The target is a DUF5983 family protein from Marinobacter.

Target sequence: MTMTQETATTHTSQVPAFAGIGKVAETYQVLAVSTGHISEQDNLLLLEAANDPDETMVMGRKTGYFIKLYADDTPLNYRHGHSEALKRLIRLALEAGFQMIELDADASMIDGLDVFDW

Starting minibinder sequence: MRTLTAYELDVEVEDENGNPYYIEVLLFVDEDGNLIAELQDPDDAEKYYPVAEQNEDGSYEVTVYKR

A model of the two together, with the target as the first chain:
């Protein structure tokens, strides 16, 4: 058996130096908080969304999720079944001018937000 | 409170037949300069993984590897 040297090396996409940032398709400001601020049901629903290729707003990671938000305060930001805690977090993020939330298991808790143990 | 900036990038890869197509990569840069790169489509994430680095001139470089 001979060793094969096949490597799937793709063309590197370099974000233009920030002087060329207008060529970037989209830019998002992201608020990062702990997964300790979502319920177990929230986590189940986000996991389902992250594994659904037709769902474009949720990306999954080993440590949590990124959630894209619609810019207007539309009912689409508030999915059926999610906790009031997550809905409040989304509203706070939108009011502060963010377009995305990161939920990260390694992130610190934020004082004043609900905390869940699951 | 922690914030990041995310940049949405199109990156060219090849299918099994050598045909090029683009996948969408998000590059996240936090306040400390740490980099996270993720693939937006879970079907792409099953096939590839991204790596991000900052060059000495301050520009960013994202490379996509086949799993």
């Amino acid at each position: 058996m001979t060793m094969t040297q096949e490597t799937a090396t793709t063309h590197t996409s370099q974000v233009p130096a920030f002087a060329g940032i207008g060529k970037v398709a989209e830019t998002y400001q992201v608020l990062a908080v702990s997964t300790g601020h979502i319920s177990e049901q929230d986590n189940l629903l986000l996991l389902e969304a992250a594994n659904d290729p037709d769902e474009t707003m949720v990306m999954g990671r080993k440590t949590g999720y990124f959630i894209k938000l619609y810019a207007d305060d539309t009912p689409l930001n508030y999915r059926h079944g999610h906790s009031e805690a997550l809905k409040r977090l989304i509203r706070l993020a939108l009011e502060a001018g963010f377009q995305m939330i990161e939920l990260d298991a390694d992130a610190s808790m934020i004082d004043g937000l609900d905390v869940f143990d699951w | 409170m922690r914030t990041l900036t995310a940049y949405e990038l199109d990156v060219e890869v090849e299918d099994e037949n050598g045909n090029p197509y683009y996948i969408e990569v998000l590059l996240f840069v936090d306040e400390d300069g740490n980099l996270i790169a993720e693939l937006q489509d879970p079907d792409d994430a099953e096939k590839y993984y991204p790596v991000a680095e900052q060059n000495e001139d301050g520009s960013y470089e994202v490379t996509v590897y086949k799993r």

All structures and binding outcomes described here come from computation, and none has been measured.

Mutant 1, A6Y+I36E+Y60L+V62S, is predicted to weaken binding greatly relative to the incumbent (the best design so far, initially the starting one). In that design, binder A6 pairs through its backbone with target Y28, while I36 rests against target R61 and Y60 against target F18. Tyrosine may crowd the strand pairing, but the mutant cannot be placed reliably on the target and no one mutation can be blamed.

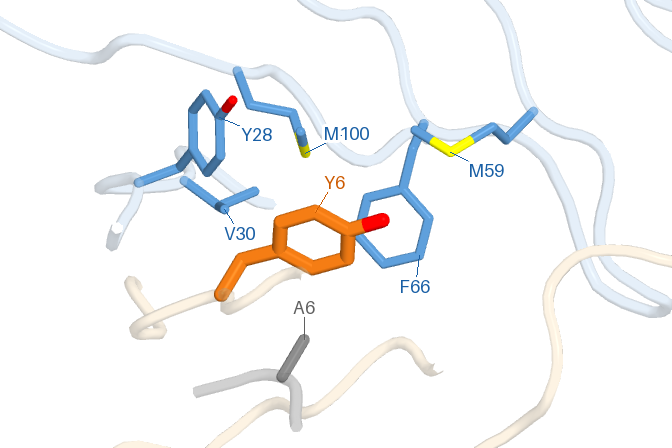
A6Y among target Y28, V30, M59, F66 and M100, with the old side chain gray, the new one orange and target residues blue. Only one of the repeated predictions is pictured each time, with dashes for its possible hydrogen bonds; the text goes by what most predictions agree on, which may be fewer bonds.

Mutant 2, T5I+D10Q+V62M, also brings a large predicted weakening. Binder T5 only grazes target T27, Y28 and Q29, V62 only grazes target T12, and D10 has no lasting partner. These faint contacts do not explain why the mutant finds no convincing binding mode.

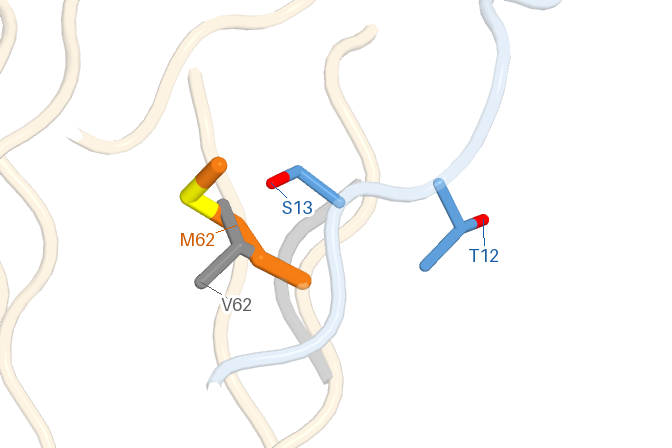
V62M, laid onto the incumbent's pose, near target T12 and S13.

With mutant 3, L4W+A6V, predicted binding weakens sharply. Both positions lie in the binder's first strand, where L4 forms backbone hydrogen bonds with target V30 and A6 with target Y28. Enlarging both side chains could keep the paired strands apart, although the modelled complex is too uncertain to show this.

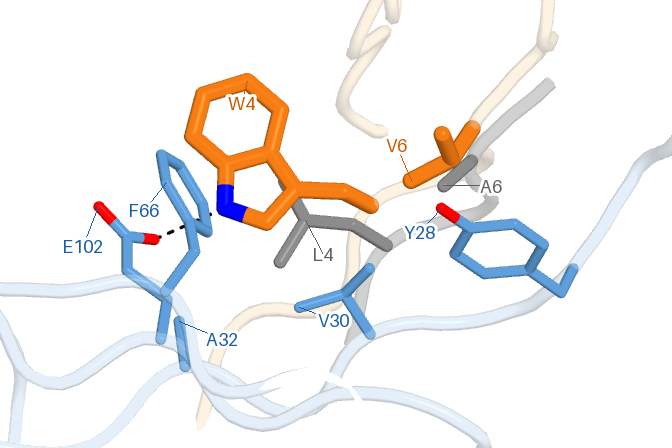
L4W and A6V with target Y28, V30, A32, F66 and E102.

Mutant 4, L4E+E12A, is predicted to weaken binding severely, and it yields no dependable pose. Glutamate replaces a leucine that lies against target V30 and may put negative charge near target E102. Binder E12 merely brushes target T10 and H11, but its loss could also contribute.

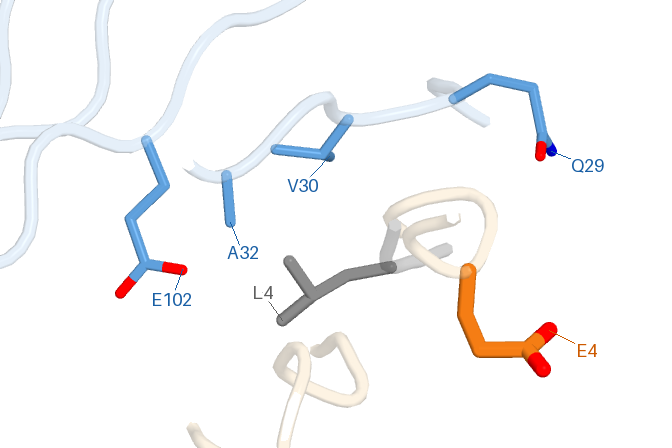
L4E, superimposed on the incumbent's pose, beside target Q29, V30, A32 and E102.

Mutant 5, L4W, is predicted to strengthen binding and becomes the incumbent. Tryptophan keeps the backbone pairing and side-chain contact with target V30, and adds a hydrogen bond to target E102 that leucine cannot make. The binder repositions, and its T5 gains a hydrogen bond to target Q29. Position 4 thus seems to reward a side chain that is partly nonpolar and also a donor. The result also points to A6V, alone or combined with tryptophan, as the problem in mutant 3.

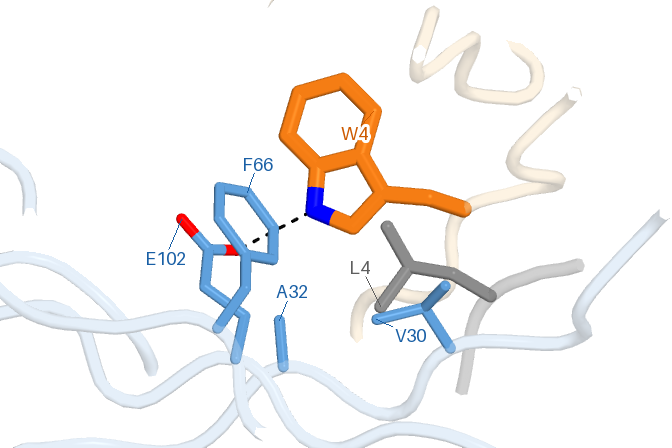
L4W beside target V30, A32, F66 and E102.

For mutant 6, R2G+E8T+E38Y+P42D, the prediction is much weaker binding. In the incumbent, binder R2 pairs with target A32, and P42 sits against target N51 and P53. Binder E8 hydrogen-bonds to target Y28 and forms a salt bridge with target K68, while E38 forms another with target R61. The mutations remove both bridging carboxylates and put a flexible glycine in the pairing strand. With no credible pose, these effects cannot be separated.

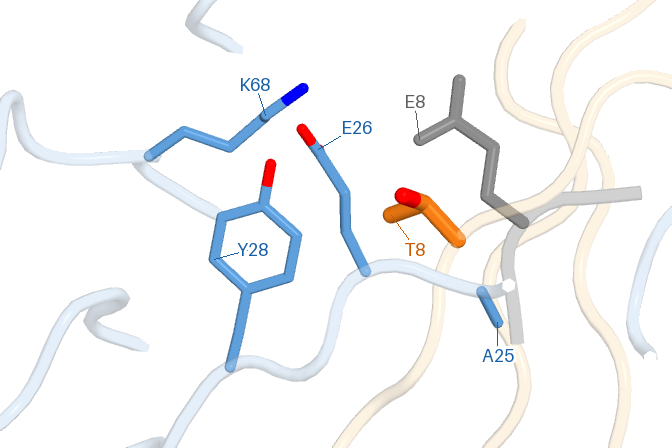
E8T with target A25, E26, Y28 and K68.

Mutant 7, M1P+V11I+L26F+K66R, strengthens predicted binding, and all four mutations are carried forward. In the binder's second strand, L26 reaches only target M59, whereas F26 also meets Y28, K68 and M100. A broad aromatic ring plausibly covers this largely nonpolar patch better. Binder P1 keeps the contact with target L31 and adds I110, while I11 and R66 hardly reach the target. F26 is the likeliest contributor, though it is not isolated here.

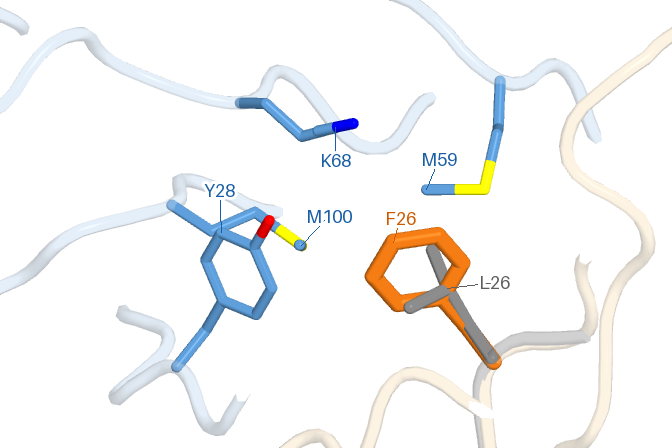
L26F among target Y28, M59, K68 and M100.

Mutant 8, E12K+Y60F+E61L, is expected to weaken binding. In the incumbent, binder Y60 lies against target P16 and F18 and makes backbone hydrogen bonds with A17 and A19, and binder E61 also contacts target A19. In the altered pose, F60 meets target M1 and M3 instead, and L61 and K12 make only glancing contacts. Losing the backbone bonds to this target loop may account for the decline.

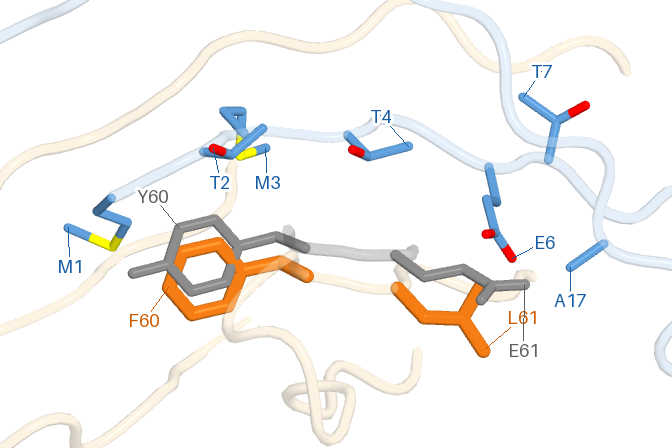
Y60F and E61L with target M1, M3, T7, A17 and neighboring residues.

Mutant 9, W4K+P42A+D43K, is predicted to strengthen binding and takes over as the incumbent. Binder K4 retains the pairing and contact with target V30, and replaces the hydrogen bond to target E102 with a salt bridge. Lysine appears well suited here, with a hydrocarbon stem for the valine and a positive tip for the glutamate. As the pose changes, binder A42 keeps target N51 but loses P53, which K43 scarcely reaches, and binder Q40 loses a hydrogen bond to the backbone of target T56. The net gain belongs to the three mutations together.

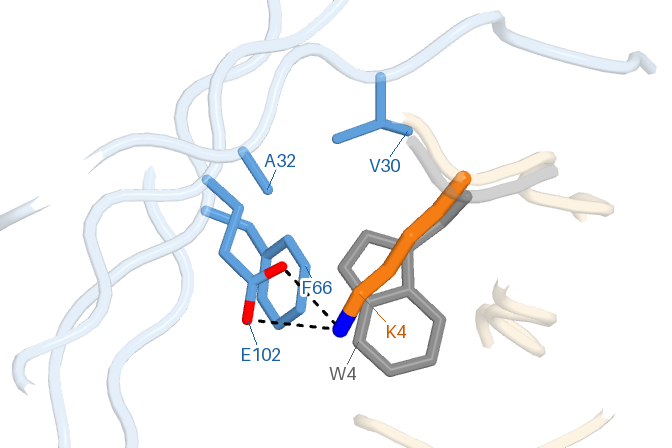
W4K beside target V30, A32, F66 and E102.

Mutant 10, R2Q+E8A+L9I+E38D, weakens predicted binding by a wide margin. Backbone pairing survives at binder positions 2 and 8, D38 still forms a salt bridge with target R61, and I9 adds target G22 and K23 to its contact with V24. A8 relieves a like-charge approach to target E26 but gives up the hydrogen bond to target Y28. The binder also moves, separating its P1, F26 and F28 from target L31, K68 and V30, respectively, and bringing its E31 near target D104. These losses and the new repulsion may outweigh the contacts gained.

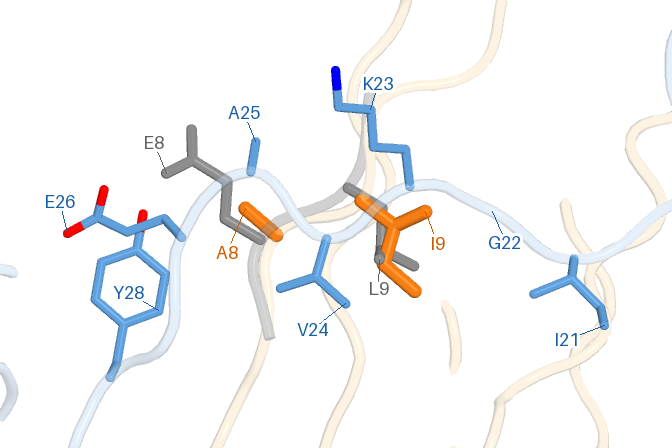
E8A and L9I along target residues I21 to E26 and Y28.

Mutant 11, E12A, is predicted to weaken binding greatly. Neither glutamate nor alanine at this first-strand position has a persistent contact with the target, so the contacts offer no explanation, although the pose does change. This mutation alone could be enough to account for mutant 4, which leaves the effect of L4E unresolved.

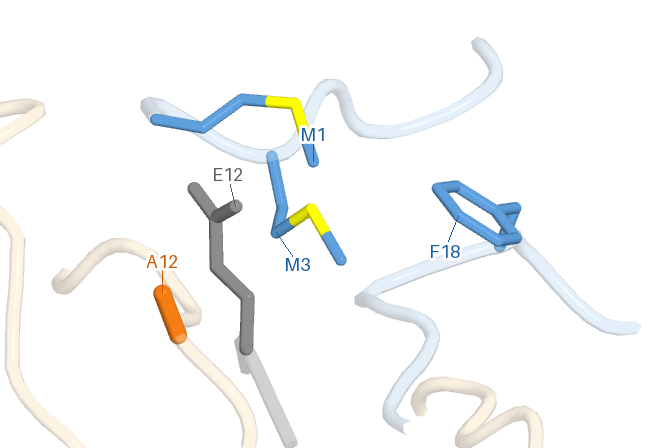
E12A with target M1, M3 and F18.

In mutant 12, D10F+I36L+E61T, computed binding weakens. Binder F10 settles against target A25, which aspartate only skims, L36 adds target F66 to its contact with R61, and position 61 stays clear of the target. In the rearranged complex, binder E24 gains a salt bridge with target K68 and binder Q40 gains contacts with target T56 and M59, but binder E8 loses its hydrogen bond to target Y28. That loss may matter, since the added contacts bring no net benefit.

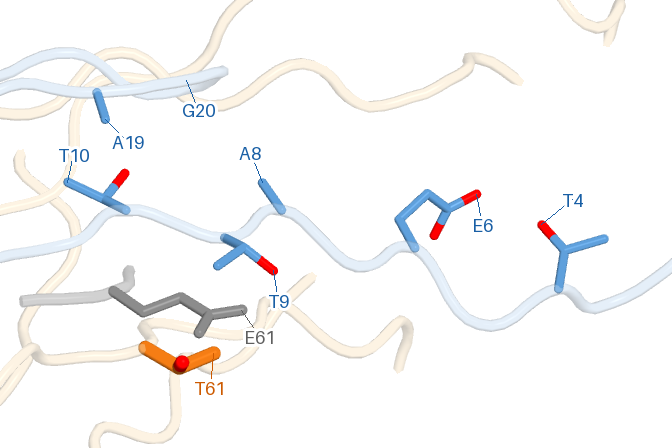
E61T with target T4, E6, A8, T9, T10, A19 and G20.

Mutant 13, F26R, produces a large predicted weakening and leaves no trustworthy pose. The binder's phenylalanine sits among target Y28, M59, K68 and M100. Arginine would probably bury a positive charge among nonpolar groups and next to a lysine, which supports the view that this site needs a hydrophobic side chain.

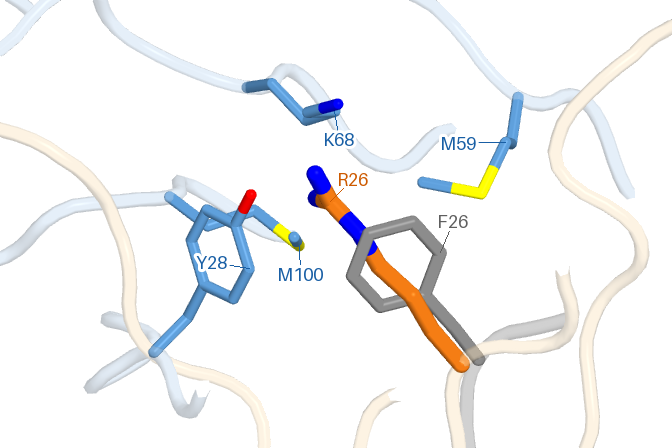
F26R, laid onto the incumbent's pose, among target Y28, M59, K68 and M100.

Mutant 14, E38L+L39I, is predicted to strengthen binding, and the pair is retained in the new incumbent. In the binder's third strand, position 38 gives up its salt bridge with target R61 and nestles against target M59 and F66 instead. Position 39 only skims target M59 before and after. The pose adjusts so that binder K4 reaches target F66 and binder Y7 reaches target P16. Nonpolar burial at 38 seems worth more than the ion pair, though L39I may contribute.

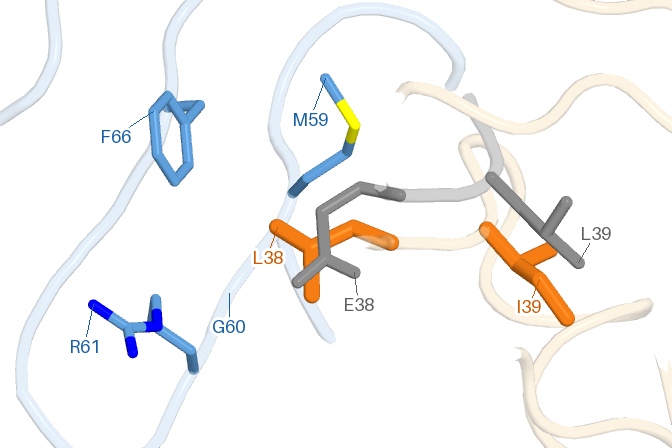
E38L and L39I beside target M59, G60, R61 and F66.

Mutant 15, Q40M+E61L, is expected to weaken binding drastically. Binder Q40, in a loop, contacts target T56 and hydrogen-bonds to target K68, whereas methionine holds on to neither. Binder L61 picks up target T7, and A6 gains target Y28 and M100. However, binder K4 loses target V30 and F66 and approaches the like-charged target R61. Loss of the polar anchor and disturbance of K4 are plausible causes, but the two mutations are not separated.

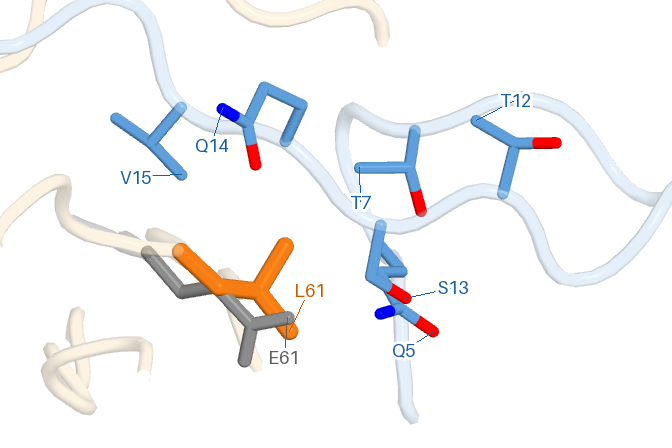
E61L with target Q5, T7, T12, S13, Q14 and V15.

With mutant 16, L38N, binding is predicted to weaken. Asparagine keeps the contact with target F66 and hydrogen-bonds to the backbone of target G60, but leaves target M59. Binder K4 also loses close packing with target F66 and E102. Neither the new bond nor extra contacts from binder Q40 appear to compensate for the reduced nonpolar cover.

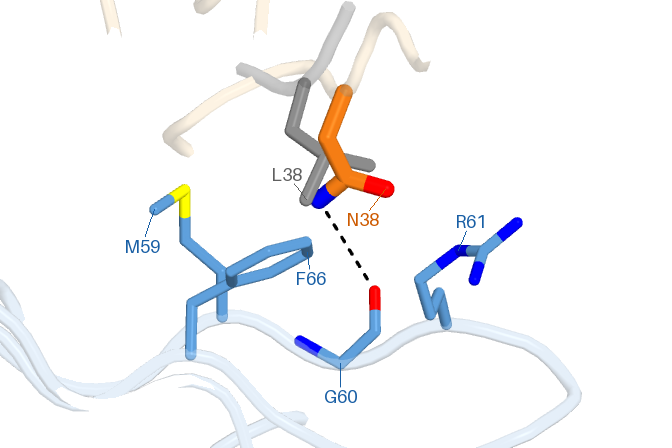
L38N beside target M59, G60, R61 and F66.

Mutant 17, L38H, likewise weakens predicted binding. Histidine keeps target M59 but loses F66. Binder K4 also loses target F66 and binder A42 loses target N51, while binder L9 and L27 gain target F18. Of the side chains with modelled contacts at position 38, only leucine engages both target M59 and F66, which may explain its advantage.

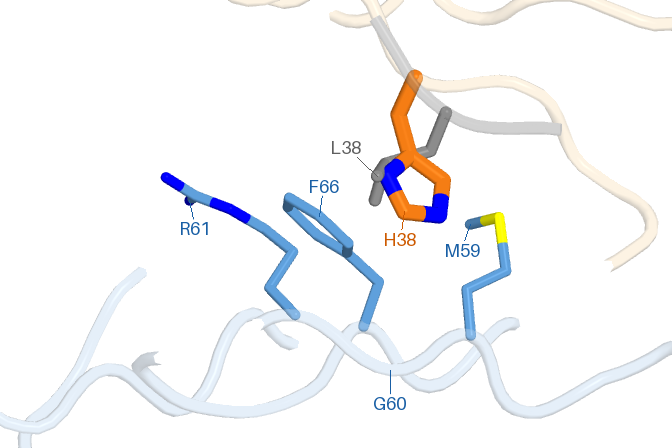
L38H beside target M59, G60, R61 and F66.

Mutant 18, I11V, leaves predicted binding essentially unchanged, and the incumbent stays. Neither side chain has a stable partner on the target, so restoring the starting valine removes no contact. This suggests that V11I contributes little to mutant 7.

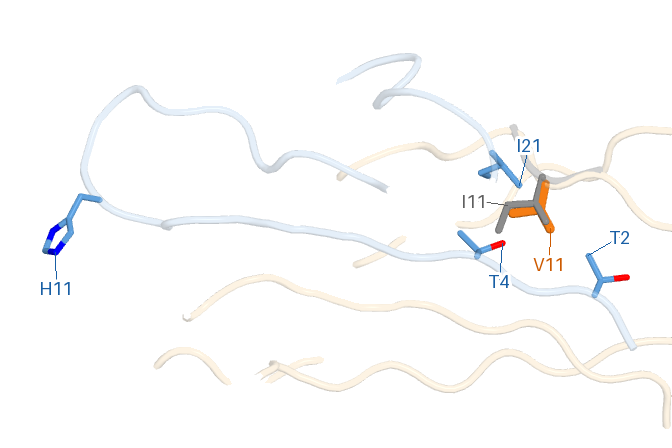
I11V with target T2, T4, H11 and I21.

Mutant 19, V62S, is predicted to weaken binding severely, with no reliable placement of the binder. V62, in the binder's fifth strand, makes only marginal contact with target H11 and S13, which does not explain the loss. Valine favors strand structure and may support the binder's own fold. The same mutation could also account for the outcome of mutant 1.

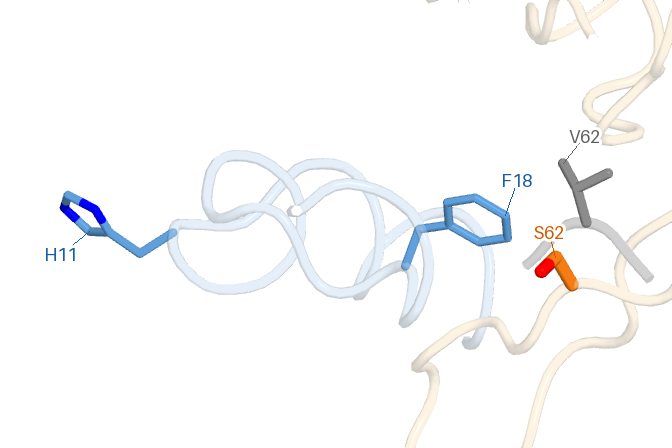
V62S with target H11 and F18.

The best design overall is mutant 14, which carries M1P+L4K+V11I+L26F+E38L+L39I+P42A+D43K+K66R relative to the start. It has a confidently modelled interface and is predicted to bind far more strongly than the starting design.

Final minibinder sequence: PRTKTAYELDIEVEDENGNPYYIEVFLFVDEDGNLIALIQDAKDAEKYYPVAEQNEDGSYEVTVYRR

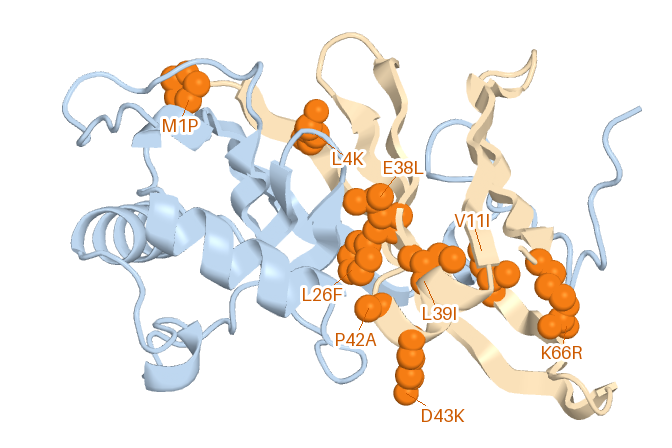
The whole final complex, with the target pale blue, the binder pale orange and side chains that differ from the start as orange spheres.

For this target, the predictions favor a binder that pairs a strand with the target's own, using the backbones of binder positions 2, 4, 6 and 8 against target A32, V30, Y28 and A25 and E26. Position 4 does best with a side chain that covers target V30 and offers a donor or positive charge to target E102, as tryptophan and lysine do. Alanine is the safest choice at 6, although larger residues appear only in combined mutants.

Beside this strand, the predictions favor hydrophobic cover for target Y28, V30, M59, F66 and M100, supplied by phenylalanines at binder positions 26 and 28 and leucine at 38. Hydrogen bonds from binder E8 to target Y28 and from binder Q40 to target K68 appear worth preserving, while binder P1, T3, Y7, L9, I36 and A42 add surrounding contacts.

The predictions disfavor arginine at binder position 26 and polar replacements for leucine at 38, even one that gains a hydrogen bond. They also caution against treating positions with little target contact as free to vary: position 11 accepts valine or isoleucine, but E12A and V62S each greatly weaken predicted binding on their own.